The target was a bacterial DUF433 domain-containing protein, possibly a single domain of it, and the binder was a nanobody (VHH).

Target sequence: MTTTIDIGTLIVKTPDTCGGRPRIANRRLSVQQIAVLYTREKLSPEEIKEEYDGLTLAEVHAALAYYYANTEQIETYLAQEKAEYDRAVAEYRKNQQL

Starting nanobody sequence: DVQLVESGGGLVQPGGSLRLSCVASGFTLKYFAVGWVRQAPGKGLEWVSEILYNGLPLYADSVKGRFAISRDNAKNTLYLQMNRLKPEDTAVYYCARGEPRLDYIDYAGQGTQVTVSS

This is the structural model for those sequences.
């Protein structure tokens, strides 16, 4: 028996996974990670799929659609992550001098 | 198929150095959070270091200033330079890939033994 997939169910948000950020259902792969691979690393949807065992093109495209529908939200998450990295780099450099 | 293969472990005296290598296949290192976790005899896994997709390194407090993580994207290889080794660094060291970070590991290698003993 073949079941029609509701594409709206492919992206979920849950408090205890990925910090509550949007992700692929049944995986810990966030929308923001897929968006980075597509928009910054310039990977095609097929290339993204090939990096993750069992990932489908439907899931990749759902994440990209979510990103473009919610770009400001996702870009805010990416900026928060960059701020965390910048703080960690500063602490690393300080510890190397000690 | 995703595979991570560690090497470079061994027996070393306190104060010594080792360089661990991890060759990745089946995925592109630079697109993932990758790093090192370790397990001392009879203990749970301890996060040691990770390098995030943007290239920035992170370290556990216990190894800061002594360990340096790096990667060679052309060889799809991750490294851990371990200096000023202490007996408490004795463990099996695993190369691991996180999704999206090493707080959740989706793949790990079989490990390489590091023993620090006089």
């Amino acid at each position: 028996m073949t079941t029609t997939i509701d594409i709206g169910t492919l992206i979920v948000k849950t408090p205890d996974t990925c910090g509550g950020r949007p992700r692929i259902a049944n995986r810990r792969l966030s929308v923001q990670q897929i968006a980075v691979l597509y928009t910054r690393e310039k990977l095609s949807p097929e290339e993204i799929k090939e990096e993750y065992d069992g990932l489908t093109l439907a899931e990749v495209h759902a994440a990209l659609a979510y990103y473009y529908a919610n770009t400001e939200q996702i870009e805010t998450y990416l900026a928060q992550e960059k701020a965390e990295y910048d703080r960690a780099v500063a602490e690393y450099r300080k510890n190397q001098q000690l | 198929d995703v595979q991570l293969v560690e090497s470079g472990g061994g027996l070393v005296q306190p104060g010594g150095s080792l360089r661990l290598s991890c060759v990745a296949s089946g995925f592109t290192l630079k697109y993932f959070a990758v790093g090192w976790v370790r397990q001392a005899p009879g203990k749970g896994l301890e996060w040691v270091s990770e390098i995030l997709y943007n290239g920035l390194p992170l370290y556990a407090d216990s190894v800061k200033g002594r360990f340096a993580i790096s990667r060679d994207n052309a060889k799809n290889t991750l490294y851990l330079q371990m200096n000023r080794l202490k007996p408490e660094d004795t463990a099996v060291y695993y190369c691991a890939r996180g999704e999206p970070r090493l707080d959740y590991i989706d793949y790990a290698g079989q490990g390489t033994q590091v023993t620090v003993s006089s």

The site combined loops and helices. The target's loops supplied Cys18, Arg21, the stretch from Arg27 to Ser30, Leu43 and Tyr52, while its helices supplied Gln33, Leu37, Glu41, Glu51, Glu81, Glu84 and Tyr85, among others. Residues were numbered sequentially along each chain, without an antibody scheme.

All structures and outcomes here were computational predictions, untested by experiment. The starting nanobody, which could not be placed on the target with confidence, served as the first parent sequence. Each mutant was compared with the parent sequence and replaced it only by outranking it.

The first mutant carried leucine in place of Phe32 and histidine in place of Glu99, and it ranked worse. It gave up an aromatic ring and a negative charge together. Neither it nor the parent sequence had a reliable placement, so contacts could not explain the decline.

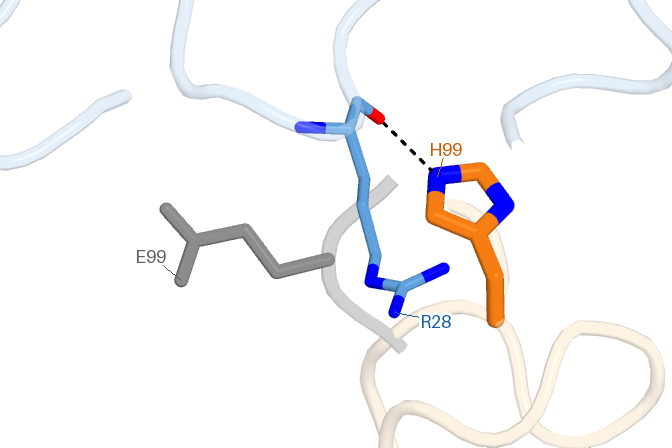
Histidine in place of Glu99 near target Arg28, with the old binder laid onto the new pose; close-ups show the old side chain in gray, the new one in orange and target residues in blue. Here and below, any dashes link polar atoms that lie close in one sampled model; the text counts only contacts that most of the models share.

Phenylalanine in place of Tyr104 left the ranking about the same. The ring, now without its hydroxyl, only grazed target Arg28, and the edit was not kept.

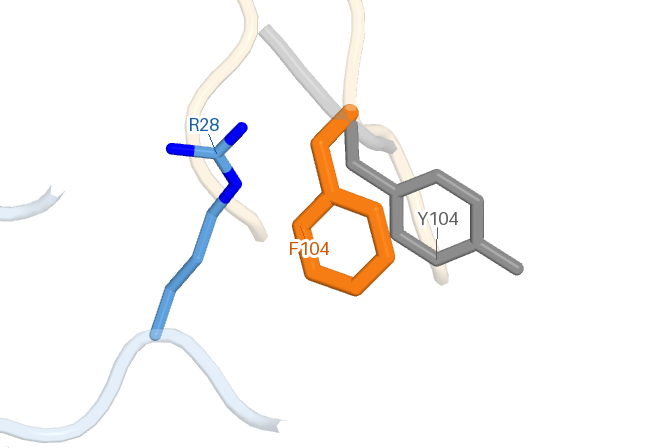
Phenylalanine in place of Tyr104 near target Arg28, with the old binder laid onto the new pose.

With tyrosine in place of Phe32, the nanobody was predicted to bind worse. The edit added only a hydroxyl to the ring, and with the binding mode still unresolved, no contact accounted for its cost.

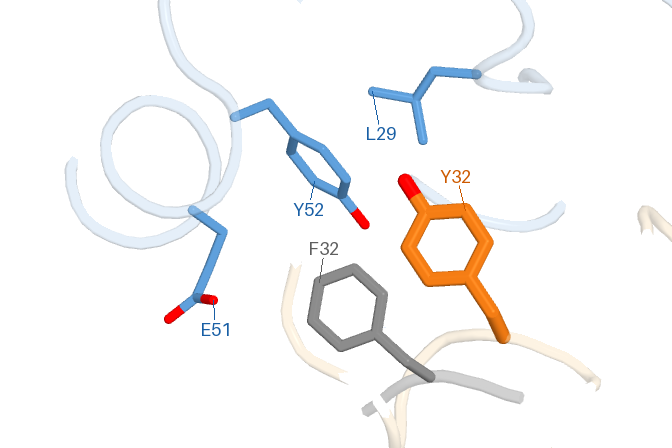
Tyrosine in place of Phe32, with target Leu29, Glu51 and Tyr52.

Methionine in place of Asp103 made no appreciable difference to the ranking. Trading a short acid for a flexible, nonpolar side chain left the placement as uncertain as before, and the starting nanobody remained the parent sequence.

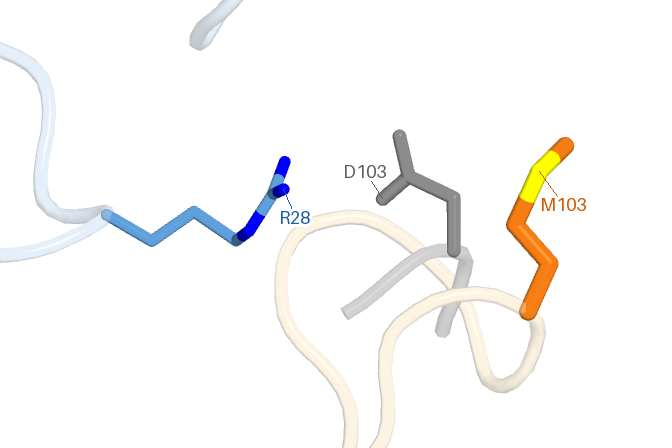
Methionine in place of Asp103, with target Arg28.

The next mutant combined leucine in place of Tyr53 with asparagine in place of Tyr104, and the modelled interface improved. The nanobody now took up a defined position, in which its Leu53 lay against target Tyr85 and hydrogen-bonded to it through the backbone, while its Asn104 rested on target Arg28. Both edits replaced a bulky ring with something smaller, which may have let the loops settle against the target, although neither was tested alone. Both were carried into the new parent sequence.

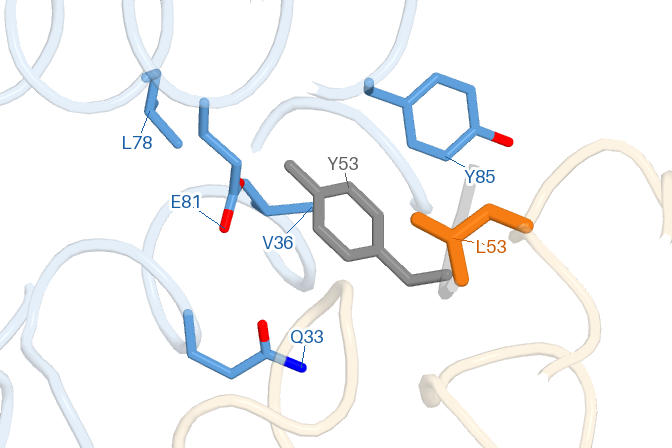
Leucine in place of Tyr53, with target Gln33, Val36, Leu78, Glu81 and Tyr85.

Asparagine in place of Tyr31, together with valine in place of Pro57, ranked far worse. In the parent sequence, Tyr31 had nestled against target Leu37, Glu41 and Leu43, whereas Pro57 had only brushed target Tyr92. The mutant had no dependable placement. A small polar amide was probably a poor cover for that leucine patch, though removing the rigid proline could also have mattered.

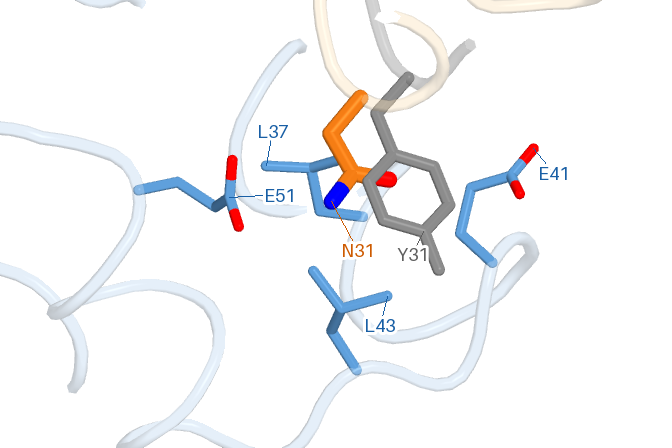
Asparagine in place of Tyr31, with target Leu37, Glu41, Leu43 and Glu51.

With histidine in place of Thr28 and glutamine in place of Asn104, the modelled interaction became far weaker. The binder's Thr28 had hydrogen-bonded to target Glu51 through both backbone and side chain, and its Asn104 had leaned on target Arg28. After the edits, the binding mode was uncertain again. Threonine's short hydroxyl arm can hold a carboxylate close to the backbone, a geometry that histidine probably could not copy, but the longer amide at 104 may have shared the blame.

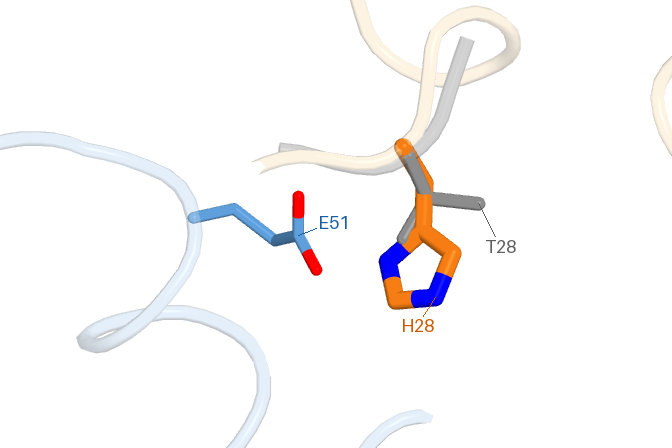
Histidine in place of Thr28, with target Glu51.

Histidine in place of Thr28 appeared again, now with valine in place of Phe32, and this mutant ranked far worse. The binder's Phe32 had lain against target Glu51 and Tyr52, so both edits altered residues that met the same glutamate. No trustworthy placement survived. The repeated result cast suspicion on the histidine without isolating it, since valine also lacked the reach and flat face of the ring.

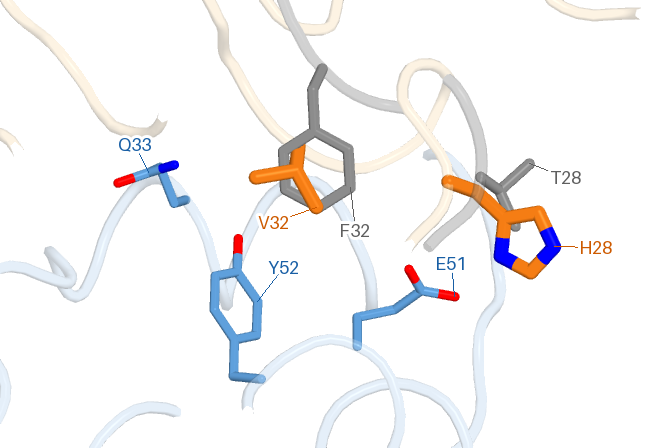
Valine in place of Phe32 and histidine in place of Thr28, with target Gln33, Glu51 and Tyr52.

Aspartate in place of Pro100 gave a nanobody that was predicted to bind far better. The proline had sat against target Glu81, whereas the aspartate met target Cys18 and Arg28 in a shifted pose. The binder's Lys30 gained a salt bridge to target Glu41, and the backbone of its Tyr31 gained hydrogen bonds to target Gln33 and Tyr52. The binder's N-terminus also left target Asp53, losing the contacts of Val2 but relieving a like-charge approach by Asp1.

An acid plausibly suited the arginine-rich target loops, although Asp100 formed no salt bridge itself. Much of the gain may instead have come from releasing proline's backbone constraint and letting the nanobody reseat. This mutant became the parent sequence.

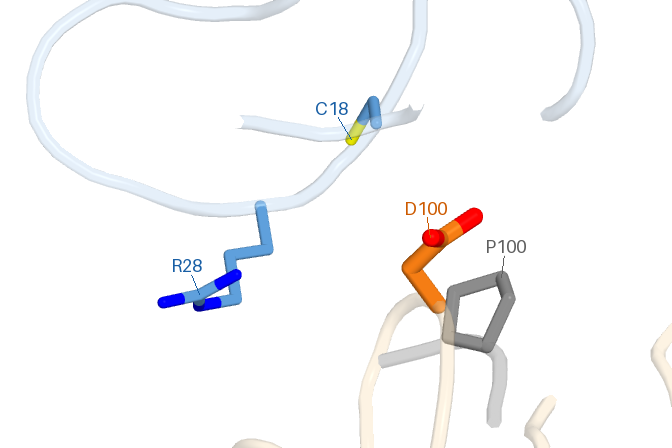
Aspartate in place of Pro100 near target Cys18 and Arg28, with the old binder laid onto the new pose.

When valine was put in place of both Lys30 and Leu53, the modelled interface deteriorated sharply. The binder's Val30 made no lasting contact where lysine had paired with target Glu41. Its Val53 still touched target Gln33, as leucine had since the shift, but neighbouring Asn54 lost its hydrogen bond to the backbone of target Glu81. The missing salt bridge was the most direct explanation, though a branched valine at 53 may also have disturbed its loop.

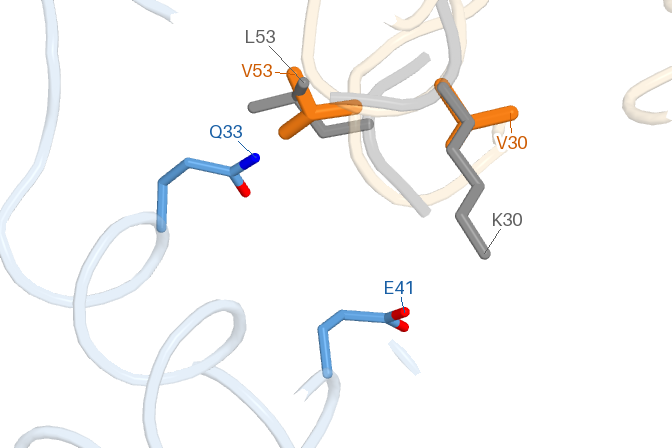
Valine in place of both Leu53 and Lys30, with target Gln33 and Glu41.

A mutant with aspartate in place of Thr28 and glutamate in place of Tyr31 ranked far worse. The binder's Thr28 had hydrogen-bonded to target Glu51, and its Tyr31 had covered target Leu37, Glu41, Leu43 and Glu51. With acids at both positions, the nanobody could no longer be placed reliably. Repulsion from the target's glutamates and loss of cover for its leucines were both likely causes.

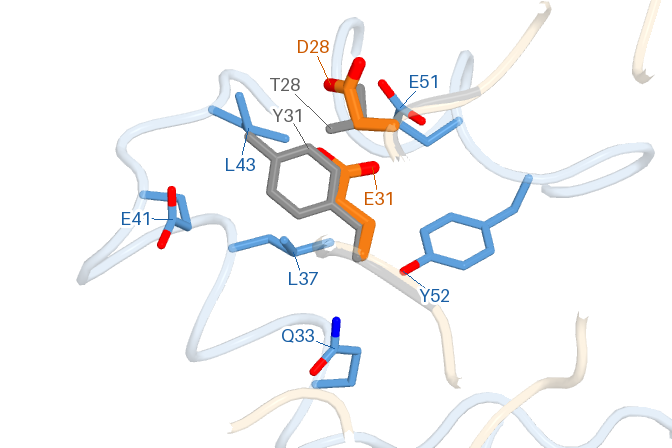
Glutamate in place of Tyr31 and aspartate in place of Thr28, laid onto the earlier pose, with target Gln33, Leu37, Glu41, Leu43, Glu51 and Tyr52.

Serine in place of Ala33 and tyrosine in place of Asn54 made the modelled interaction much weaker. Binder position 33 had no persistent contact before or after. At 54, the hydrogen bond to the backbone of target Glu81 gave way to a ring resting on target Leu78. The pose moved, bringing binder Pro57 onto target Tyr85 and Ala88 and letting binder Asp100 bond to the backbone of target Ser30, but binder Thr28 lost its hold on target Glu51. The new contacts apparently did not repay those that were lost.

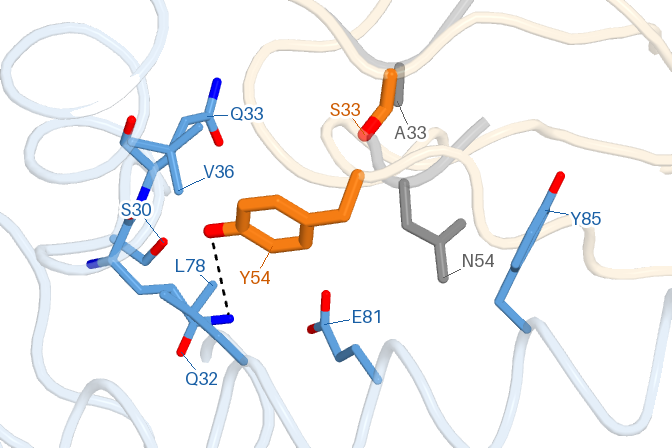
Tyrosine in place of Asn54 and serine in place of Ala33, with target residues including Ser30, Gln33, Leu78 and Glu81.

With asparagine in place of Phe32 and isoleucine in place of Asp100, the nanobody was predicted to bind far worse. Its Phe32 had contacted target Tyr52, and its Asp100 target Cys18 and Arg28, whereas the mutant had no well-defined position. Losing the contact between aromatic rings may have been responsible, as may putting a stiff, branched side chain at 100.

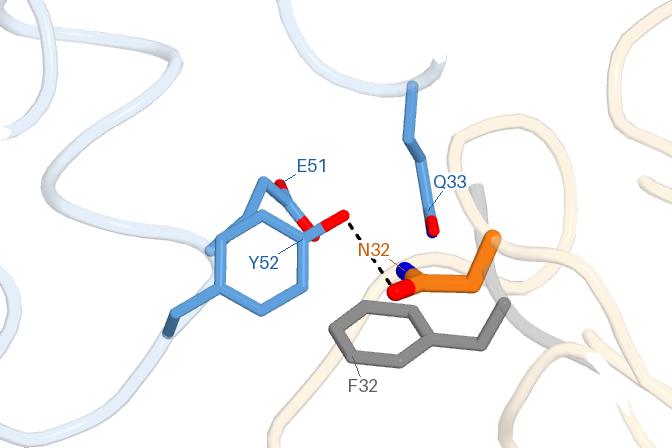
Asparagine in place of Phe32, with target Gln33, Glu51 and Tyr52.

With tryptophan in place of both Phe32 and Asp100, the modelled interaction got stronger. The binder's Trp32 kept the contact with target Tyr52 and added a hydrogen bond to target Glu51, which an indole NH can donate and a phenyl ring cannot. Its Trp100 spread over target Cys18, Arg21 and Ser30, offering a broad face of the kind that often suits arginine.

Elsewhere, binder Glu99 gained a hydrogen bond to the backbone of target Arg28 and contact with target Leu29, and binder Asn54 settled against target Glu81. Binder Leu56 left target Tyr85, and binder Tyr107 lost a hydrogen bond to target Asp53. Neither tryptophan could be credited alone, and both entered the parent sequence.

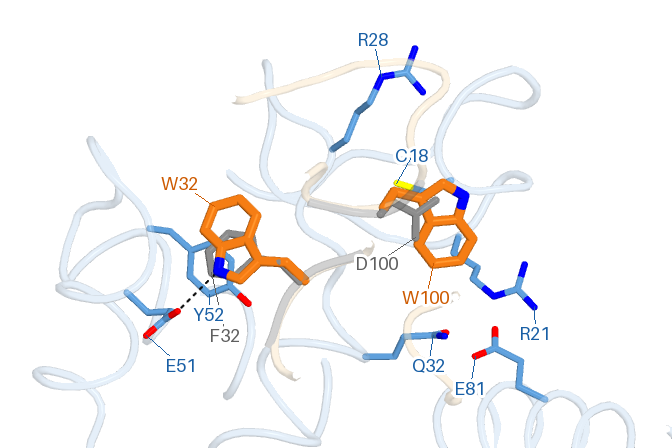
Tryptophan in place of both Asp100 and Phe32, with target residues including Cys18, Arg21, Glu51 and Tyr52.

Serine in place of Leu53 and arginine in place of Glu99 caused the modelled interface to deteriorate severely. The binder's Glu99 had formed a salt bridge with target Arg27 and hydrogen bonds to the backbone of target Arg28 and Leu29, while its Leu53 had rested on target Gln33. The mutant lacked a credible binding mode. Arginine probably met repulsion from that basic loop and could not accept its hydrogen bonds, though the smaller serine may have cost contact too.

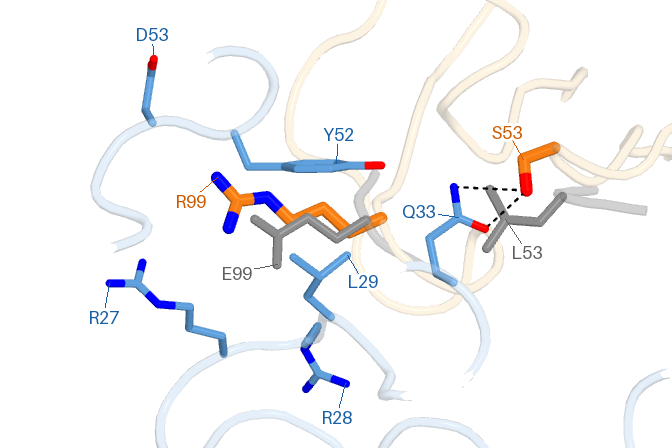
Arginine in place of Glu99 and serine in place of Leu53, with target residues including Arg27, Arg28, Leu29 and Gln33.

Valine in place of Tyr31 ranked far worse. It preserved the backbone hydrogen bonds to target Gln33 and Tyr52 and still touched target Leu37 and Glu51, but no longer reached target Glu41 or Leu43. Binder Trp32 also lost its hydrogen bond to target Glu51, while binder Leu56 returned to target Tyr85. As a lone edit, this showed that the tyrosine side chain mattered, probably because it spanned the patch and helped to position its neighbour.

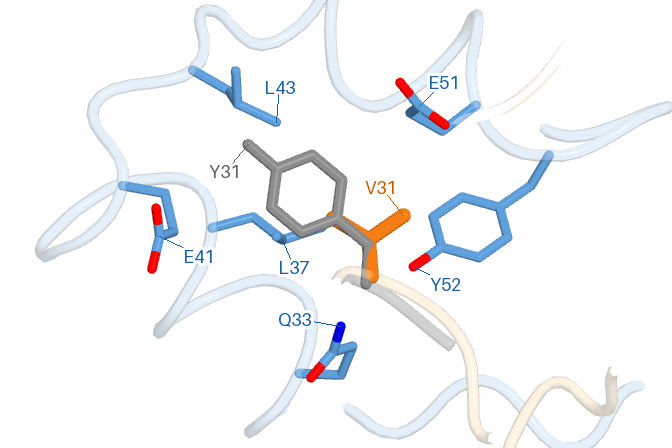
Valine in place of Tyr31, with target Gln33, Leu37, Glu41, Leu43, Glu51 and Tyr52.

Alanine in place of Glu99 weakened the modelled interaction. The methyl group only skimmed target Arg28 and Leu29, giving up the hydrogen bonds to their backbone, the salt bridge to target Arg27 and the contact with target Tyr52. Binder Thr28 also lost its side-chain bond to target Glu51. The penalty was smaller than with arginine, consistent with a missing charge costing less than a reversed one, although that mutant had carried a second edit.

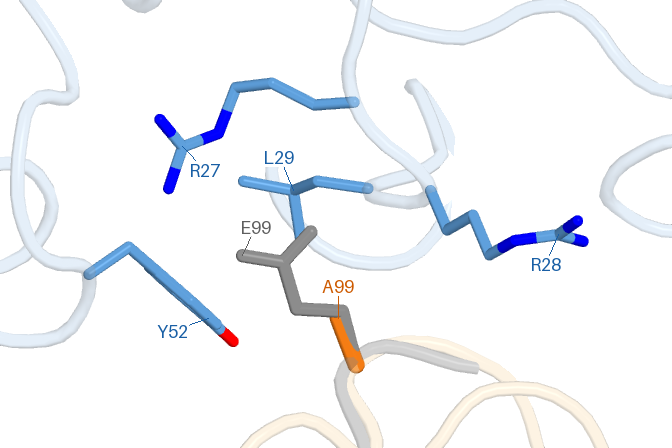
Alanine in place of Glu99, with target Arg27, Arg28, Leu29 and Tyr52.

The best design overall carried tryptophan in place of Phe32, leucine in place of Tyr53, tryptophan in place of Pro100 and asparagine in place of Tyr104. It ranked far better than the start, and its interface was predicted with confidence.

Final nanobody sequence: DVQLVESGGGLVQPGGSLRLSCVASGFTLKYWAVGWVRQAPGKGLEWVSEILLNGLPLYADSVKGRFAISRDNAKNTLYLQMNRLKPEDTAVYYCARGEWRLDNIDYAGQGTQVTVSS

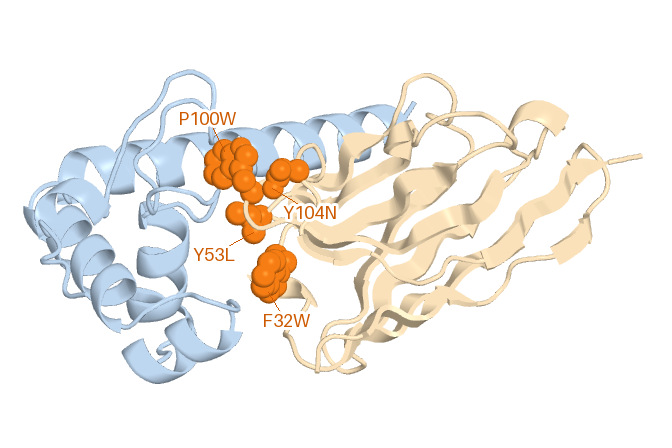
The whole final complex, with the target in pale blue, the binder in pale orange and side chains that differ from the start as orange spheres.

Against the target's acidic and leucine-bearing patch, the predictions favored a binder with threonine at 28 to hydrogen-bond with target Glu51, lysine at 30 to pair with target Glu41, and tyrosine at 31 to span target Leu37 and Leu43. Of these, only Tyr31 was tested alone. At binder position 32, they favored tryptophan against target Glu51 and Tyr52, at least alongside Trp100. A ring with a hydrogen-bond donor was no guarantee there, since tyrosine ranked worse in the starting nanobody.

Against the target's basic loops, the predictions favored glutamate at 99 to engage target Arg27 and the adjoining backbone. At 100, aspartate did far better than proline, and tryptophan did better still when paired with Trp32. Binder Asp103 formed a salt bridge with target Arg28, on which Asn104 also rested. Along the helices, the binder's Leu53 met target Gln33, its small, polar Asn54 bonded to the backbone of target Glu81, and its Leu56 lay on target Glu84.

The predictions argued most directly against shrinking binder Tyr31 or removing the acid at 99. Paired edits also cautioned against acids at 28 and 31, histidine at 28, loss of the positive charge at 30, nonaromatic side chains at 32 and a bulky ring at 54.